# Mutations in a minibinder against a Paenibacillus HK97 gp10 family phage protein

A tryptophan on one of the target's helices was the landmark of the site, touched by a strand, a loop and both helices of the 83-residue starting minibinder. The target was an HK97 gp10 family phage protein from Paenibacillus. All structures and outcomes were computed, so statements about binding describe predicted interface quality, untested by experiment.

Target sequence: MSFRNGFKEYAEQMKRMTELVETETPTFVAQMGNRALAKTKKRTPVDQGLLRNGWRLSNVEREGDKWKVTLFNNTEYALYIEYGHRLVIGGKTKGRVKGRFMMTTSCKEVENEMPNHWMRFMRSLWKEAGSLD

Starting binder: MKKKKKLKYVFELGDEIQEFIELLKKLAKVLDELVYLEAKEESGEEVDEEEIEEKEKEKKELQEEIFKKAQDIKNGKFSRSVR

Computed backbone of the complex, before any changes:
């Protein structure tokens, strides 16, 4: 195989890998967001149906050089269940209800898992970039 | 009536990925230049041998950088806070 043919195929492989990373990174970010969504739903108390059904994942957005996805819940009381709140009876504070941390715990778990998932994702892209098809 | 703080968590990913992409682009460009220089030589045109050596050195340096970045990712050293 000639010197030039080897470099040309190598250059094309690098160009395919570049395109794959650029086009598939938002898919990876969406997958991490969906993992956090699923974990958060599982952690939401069963008797909190409106809260459990209120979890949403945004579209993946590009901001400068970064891809972003947002897990959120617009249910009015979601903040109080997540972080905890005062127990008020008859207009008087009687104690505190501890936070459930459904979203916080789940998102931290996903962040801890992300390096391993990223490695598998990158390996699959490398295989695809080396493919002739 | 509905001006409450929203419960949200933002995942973001970008800086390390952009660096990896730029390395891949640079290597592809260097390889294309080597292809061009070889084609020029085969057509009988004069080619600066020192330029070829410089591009080969740059190629090797980029290959090492890309390998190191991929190795860090493979070993879990790609640890960046997403927020």
């Amino acid at each position: 195989m000639s010197f030039r043919n080897g470099f040309k195929e190598y250059a094309e492989q690098m160009k395919r890998m570049t395109e794959l990373v650029e086009t598939e990174t938002p898919t990876f970010v969406a997958q991490m967001g969906n993992r956090a969504l699923a974990k958060t739903k599982k952690r939401t108390p069963v008797d909190q149906g409106l809260l459990r059904n209120g979890w949403r994942l945004s579209n993946v957005e590009r901001e400068g050089d970064k891809w972003k996805v947002t897990l959120f819940n617009n249910t009015e009381y979601a903040l109080y269940i997540e972080y905890g709140h005062r127990l008020v009876i008859g207009g008087k504070t009687k104690g505190r209800v501890k936070g459930r941390f459904m979203m916080t715990t789940s998102c931290k778990e996903v962040e801890n898992e992300m390096p391993n998932h990223w490695m598998r994702f990158m390996r699959s892209l490398w295989k695809e970039a080396g493919s002739l098809d | 009536m509905k001006k409450k703080k929203k419960l949200k968590y933002v995942f973001e990913l970008g800086d390390e990925i952009q660096e990896f992409i730029e390395l891949l682009k640079k290597l592809a460009k260097v390889l294309d230049e080597l292809v061009y220089l070889e084609a020029k030589e085969e057509s009988g045109e004069e080619v600066d041998e020192e330029e070829i050596e410089e591009k080969e050195k740059e190629k090797k340096e980029l290959q090492e950088e890309i390998f190191k970045k991929a190795q860090d990712i493979k070993n879990g050293k790609f640890s960046r806070s997403v927020r």

The binder's first strand paired with a target strand through backbone hydrogen bonds, pressing binder Leu7, Tyr9, Phe11 and Leu13 against a largely hydrophobic surface that reached the tryptophan, target Trp118. The binder's first helix ran along the target's N-terminal region, and its second touched target Tyr10, Trp118, Met119 and Trp126. In each round a script mutated the best binder so far, called the parent.

Round 1. Lys8 to Ala and Leu31 to Phe lowered predicted affinity, and the parent was kept. On the first strand, alanine retained target Phe72 but no longer reached Thr70. On the first helix, phenylalanine added target Met14 to leucine's contacts with Phe7, Tyr10 and Ala11, yet the helix lost packing, a hydrogen bond and a salt bridge at target Arg4. The ring may have nudged the helix, although neither mutation was tested alone.

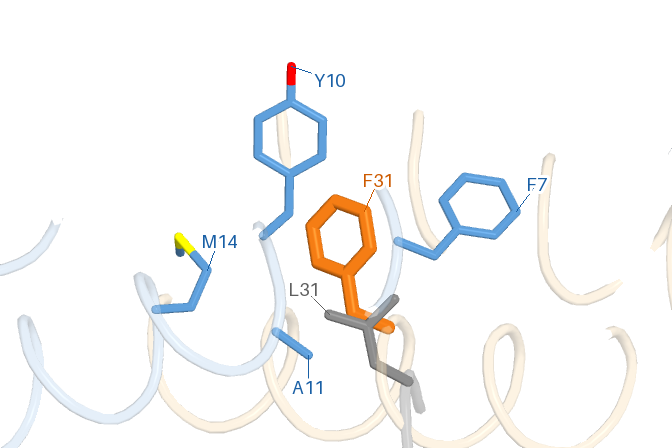
Binder Leu31 to Phe, with the old side chain in gray, the new one in orange, and target Phe7, Tyr10, Ala11 and Met14 in blue. Each close-up shows one of several predicted models, with close polar atoms joined by dashes; the text follows the consensus of the predictions, so the two can differ.

Round 2. Phe11 to Leu and Ile73 to Met left predicted affinity about level, and neither was retained. Leucine preserved the backbone bond to target Val69 but gave up the ring's contacts with target Gly33, Ala36, Cys107 and Val110. On the second helix, methionine only grazed target Trp118, where isoleucine had rested. A new contact between binder Phe78 and target Pro115 may have offset some of these losses.

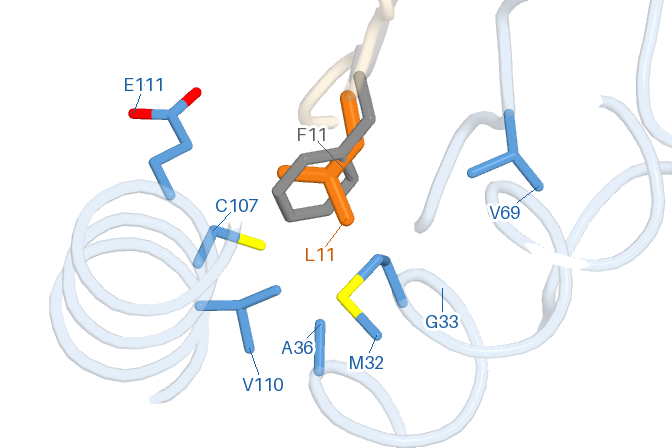
Binder Phe11 to Leu among target Gly33, Ala36, Val69, Cys107 and Val110.

Round 3. With Phe11 to Leu and Val35 to Ile, the modelled interaction got weaker, so the parent stood. Leucine again filled less of the pocket. On the first helix, isoleucine met target Ala11 instead of Arg4, Phe7 and Lys8, and binder Glu38 lost its hydrogen bond to target Arg4. Comparison with round 2 suggested that extra bulk at position 35 was unwelcome, without isolating that effect.

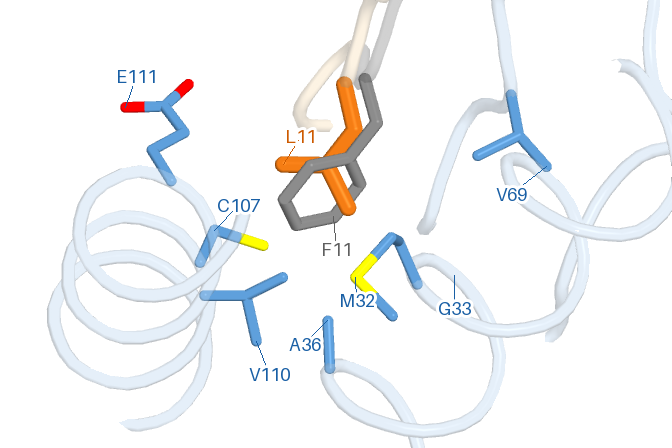
Binder Phe11 to Leu beside target Met32, Ala36, Val69, Val110 and Glu111.

Round 4. After Leu27 to Phe and Gly76 to Ser, the modelled interface deteriorated, and both were discarded. Phenylalanine kept target Met14 and added Tyr10, but on the same helix binder Phe20 and Leu24 lost target Met122 and Met17, respectively. The larger side chain may have gained its contact at its neighbours' expense. Loop position 76 stayed at the fringe of target Pro115.

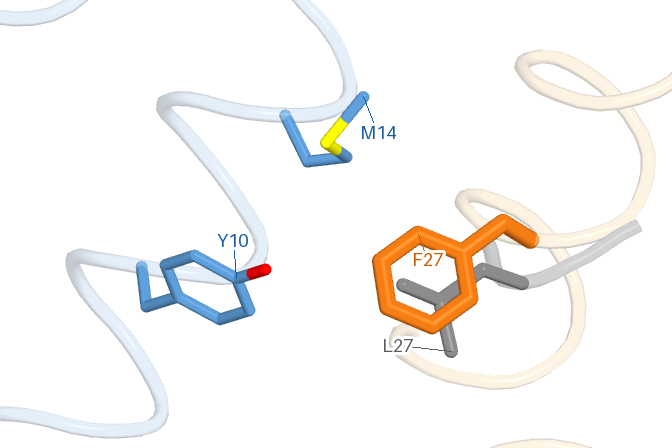
Binder Leu27 to Phe with target Tyr10 and Met14.

Round 5. Asp15 to Glu and Arg83 to Asn gave higher predicted affinity and became part of the parent. Glutamate, early in the first helix, brushed target Asp65 as well as Lys66. The terminal asparagine lightly touched target Leu79 and Tyr83, whereas arginine had no stable partner. Binder Lys5 gained target Leu79, while two contacts with target Arg4 disappeared. These small shifts did not clearly explain the gain.

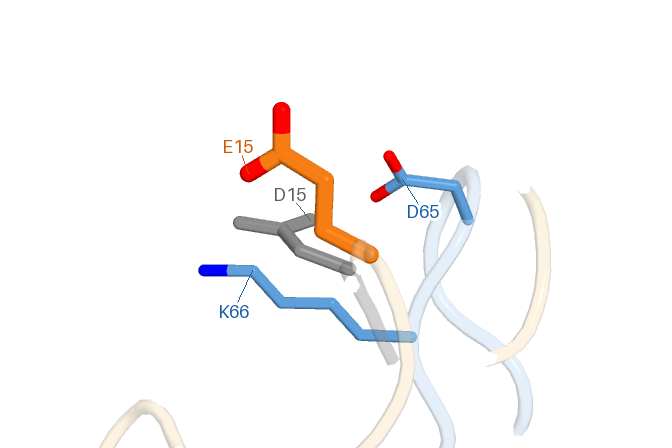
Binder Asp15 to Glu near target Asp65 and Lys66.

Round 6. Lys5 to Ile and Lys6 to Leu made little difference to the modelled interaction and were set aside. In the loop before the first strand, isoleucine lay against target Leu79 as lysine had. Leucine settled against target Phe72 and Asn74, where lysine had only skimmed the latter. More hydrophobic surface at this edge brought no evident benefit.

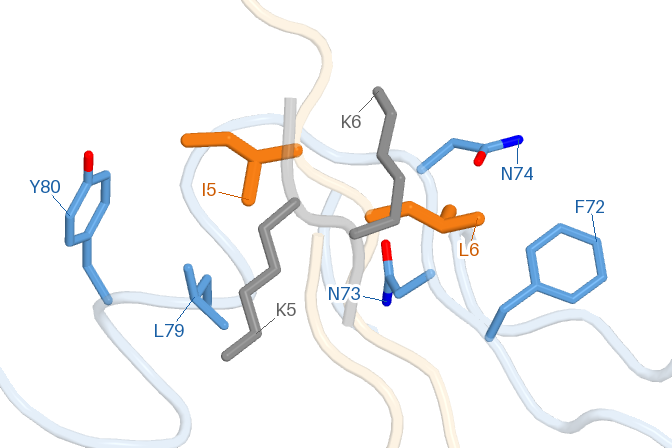
Binder Lys5 to Ile and Lys6 to Leu near target Phe72, Asn74 and Leu79.

Round 7. Ile21 to Met and Val35 to Asn improved the modelled interface, and both first-helix mutations were carried forward. Methionine kept target Val21 and Glu22 and also reached Thr18, plausibly because its chain is longer and more flexible. Asparagine held target Lys8 but released Phe7. The gain, which neither mutation could claim alone, came despite the loss of binder Lys25's salt bridge with target Glu22.

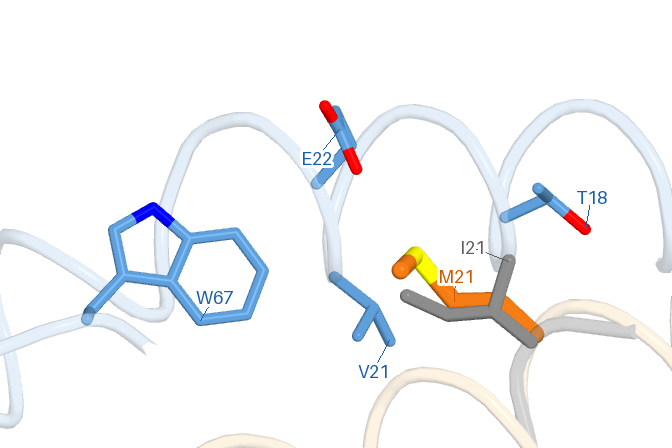
Binder Ile21 to Met with target Thr18, Val21, Glu22 and Trp67.

Round 8. Following Lys8 to Arg and Glu15 to Asp, predicted affinity was essentially unchanged, and the parent remained. Both mutations conserved charge. Arginine kept target Phe72 but lost Thr70, while aspartate, like glutamate, only brushed target Asp65 and Lys66. The tolerated reversal at position 15 cautioned against crediting glutamate for round 5.

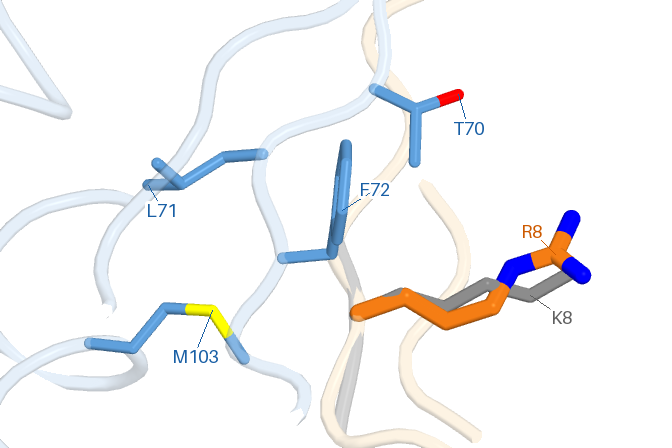
Binder Lys8 to Arg beside target Thr70, Leu71 and Phe72.

Round 9. Phe11 to Lys and Lys25 to Met made the modelled interaction much weaker and were rejected. Lysine kept the backbone bond to target Val69 and reached Met114, but lost target Gly33, Ala36, Cys107 and Val110. On the first helix, methionine retained target Thr18 and added Lys15. Burying a charge among nonpolar residues is costly, which made position 11 the likelier cause.

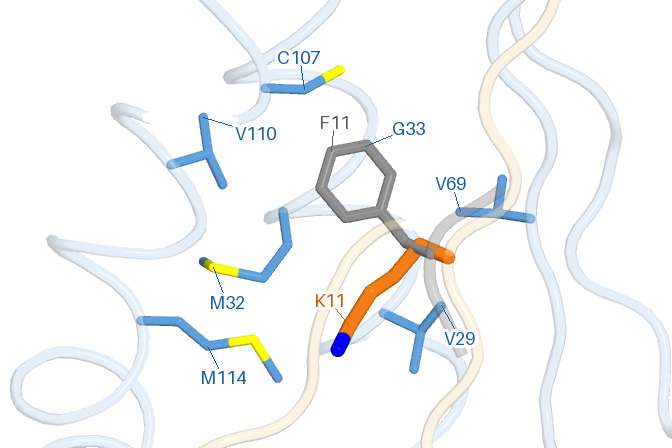
Binder Phe11 to Lys among target Gly33, Val69, Cys107, Val110 and Met114.

Round 10. Lys5 to Asp, Leu13 to Met and Lys74 to Ala left the modelled interface about as good as the parent's and were not adopted. Methionine reproduced leucine's contacts with target Phe28, Val29 and Trp118 and its backbone bond to Trp67, suggesting that either hydrophobic chain suited this strand position. Position 5 remained marginal, and alanine, on the second helix, touched target Met119 where lysine had no lasting contact.

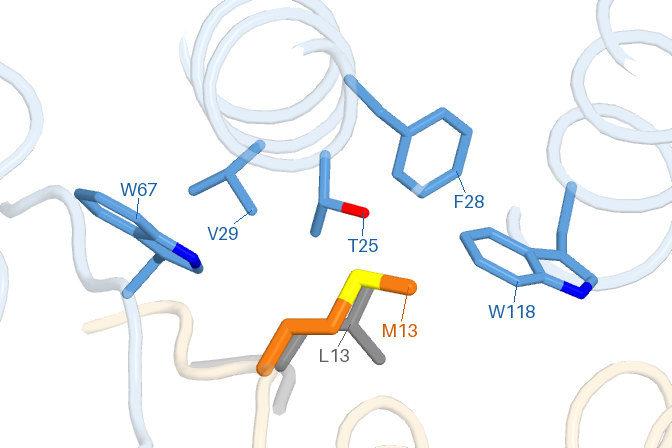
Binder Leu13 to Met with target Phe28, Val29, Trp67 and Trp118.

Round 11. With Gln63 to Glu and Asn75 to Tyr, predicted affinity held steady, and the parent was unchanged. Both positions lay on the second helix. Glutamate, which like glutamine can accept a hydrogen bond, preserved the bond to target Tyr10. Tyrosine gave the previously unengaged position 75 a contact with target Pro115, for no net gain.

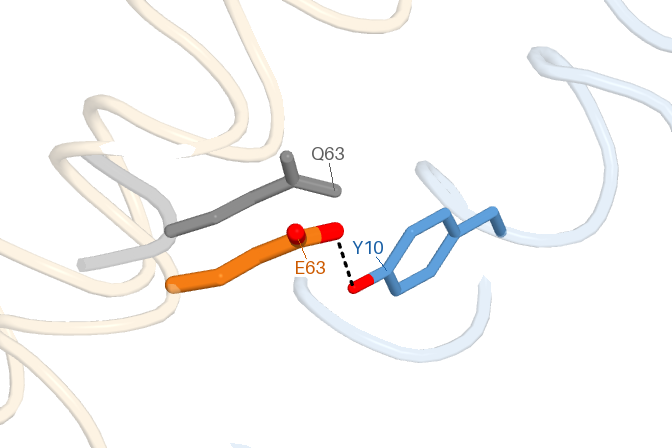
Binder Gln63 to Glu beside target Tyr10.

Round 12. Glu42 to Phe, Glu56 to Leu and Ala70 to Ile made the modelled interaction stronger, yielding a new parent. Alanine had made no stable contact, whereas isoleucine nestled among target Trp118, Met119, Met122 and Trp126, with a backbone hydrogen bond to Trp118. Also on the second helix, leucine lay against target Phe7, which glutamate had only grazed. Position 42 stayed off the target. Better coverage of two hydrophobic patches probably explained the gain, though their shares were unresolved.

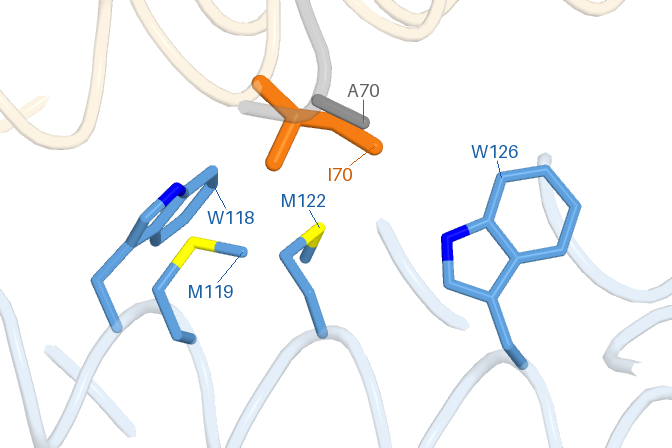
Binder Ala70 to Ile among target Trp118, Met119, Met122 and Trp126.

Round 13. For Glu12 to Gln, Leu31 to Gln and Ser79 to Asp, predicted affinity was far lower, and all were dropped. Neutralizing position 12 removed its salt bridge with target Lys66. Position 31 traded target Tyr10 for Met14 and brought a polar amide into a nonpolar patch. On the second strand, aspartate lost serine's hydrogen bonds to target Glu111, perhaps through charge repulsion. Any of the three could have contributed.

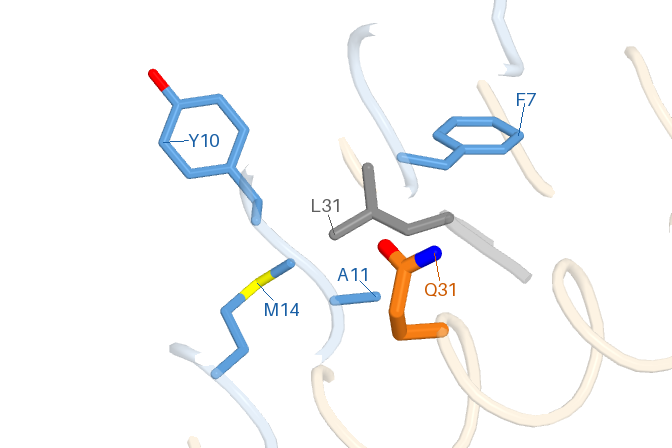
Binder Leu31 to Gln with target Phe7, Tyr10, Ala11 and Met14.

Round 14. Asn35 to Ala and Ser81 to Leu had no clear effect on predicted affinity, so the parent stayed. Alanine touched target Phe7 in addition to asparagine's partner, target Lys8, suggesting that a small side chain sufficed there. Leucine, on the second strand, only skimmed target Tyr83, as serine had, and came similarly close to Met103.

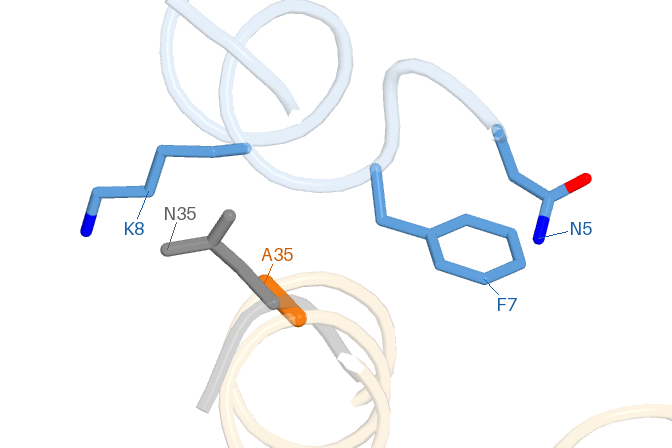
Binder Asn35 to Ala near target Asn5, Phe7 and Lys8.

Round 15. Phe20 to Leu, Leu31 to Met and Glu38 to His left the modelled interaction at similar strength and were not kept. Along the first helix, leucine lost the ring's contacts with target Met17 and Val21 and scarcely reached Met122. Methionine retained target Phe7, Tyr10 and Ala11. Histidine exchanged a hydrogen bond with target Asn5 for packing against Phe3 and Phe7, possibly compensating for position 20.

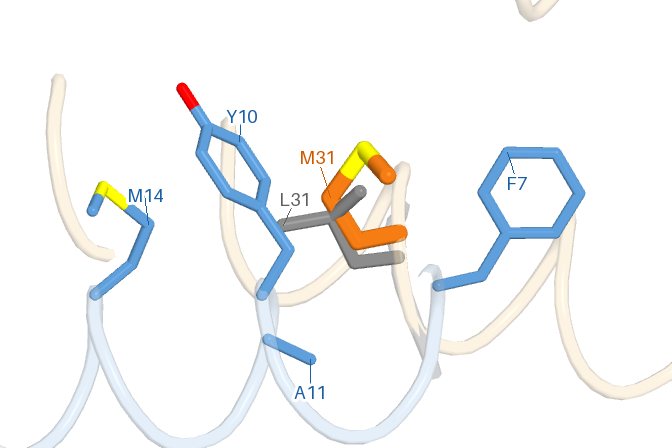
Binder Leu31 to Met with target Phe7, Tyr10, Ala11 and Met14.

Round 16. With Leu13 to Pro and Leu27 to Tyr, the modelled interface deteriorated sharply, and the parent was retained. Proline, which lacks a backbone amide hydrogen, lost the strand bond to target Trp67 and touched Val29 and Trp67 instead of Phe28 and Trp118. The binder shifted on the target, and its Glu12 lost the salt bridge with target Lys66. Tyrosine kept leucine's contact with target Met14, so disrupted strand pairing seemed the main cause, though the ring may have contributed.

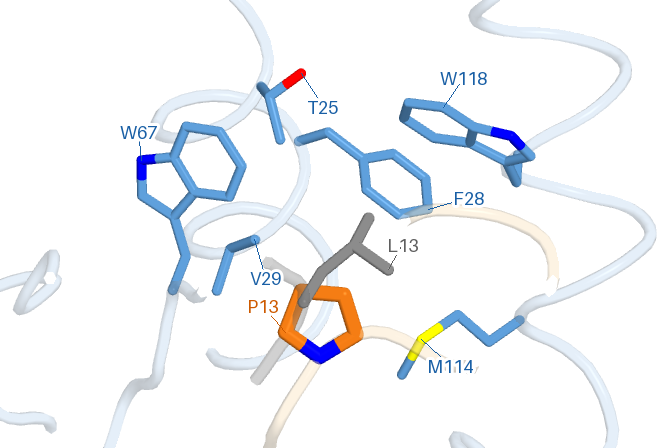
Binder Leu13 to Pro beside target Phe28, Val29, Trp67 and Trp118.

Round 17. Lys8 to Leu and Ala28 to Met gave about the same predicted affinity and were not adopted. Leucine matched lysine's contacts with target Thr70 and Phe72, suggesting that charge was dispensable there. On the first helix, methionine kept target Lys15 and added Ala11. Nearby, binder Asp32 lost both its salt bridge with target Lys15 and an unfavorable approach to target Glu12, changes that may have cancelled out.

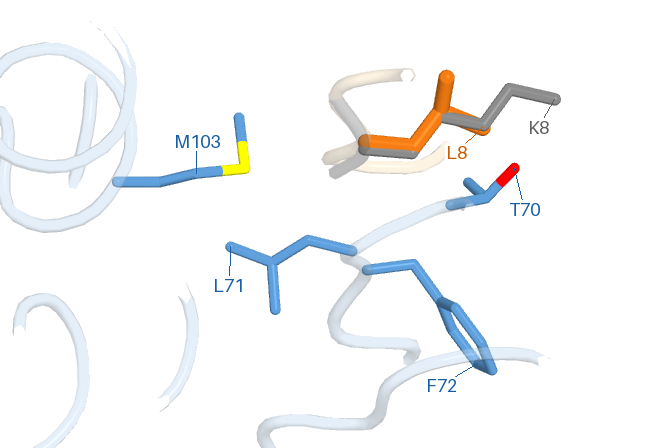
Binder Lys8 to Leu beside target Thr70, Leu71 and Phe72.

The best design came from round 12, and its confidently predicted interface was far better than that of the start. It carried Asp15 to Glu, Ile21 to Met, Val35 to Asn, Glu42 to Phe, Glu56 to Leu, Ala70 to Ile and Arg83 to Asn.

Final binder: MKKKKKLKYVFELGEEIQEFMELLKKLAKVLDELNYLEAKEFSGEEVDEEEIEEKLKEKKELQEEIFKKIQDIKNGKFSRSVN

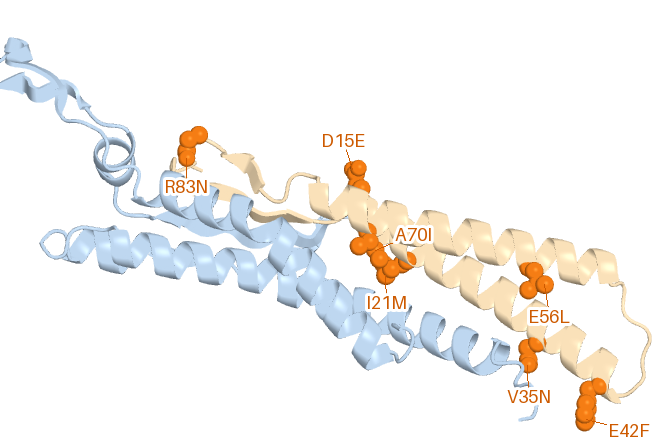
The final complex, with the target in pale blue, the binder in pale orange and side chains that differ from the start as orange spheres.

Overall, the predictions favored a binder strand paired with target Trp67 through Asn73, bearing hydrophobic or aromatic side chains at binder positions 7, 9, 11 and 13. Phenylalanine filled the pocket at 11 most fully, and leucine or methionine served at 13. On the binder's helices they favored methionine at 21, leucine or methionine at 31, asparagine or alanine at 35, and a hydrogen-bond acceptor at 63. Leucine at 56 covered target Phe7, and isoleucine at 70 covered the patch around target Trp118. Binder Glu12 and Ser79 supplied polar partners for target Lys66 and Glu111.

Because mutations came in groups, these individual preferences remained inferences. The predictions weighed most heavily against designs with a charge at binder position 11, proline at 13, or a polar residue at 31 combined with the loss of those polar partners. They also disfavored designs with aromatic rings at 27 or 31, or isoleucine at 35.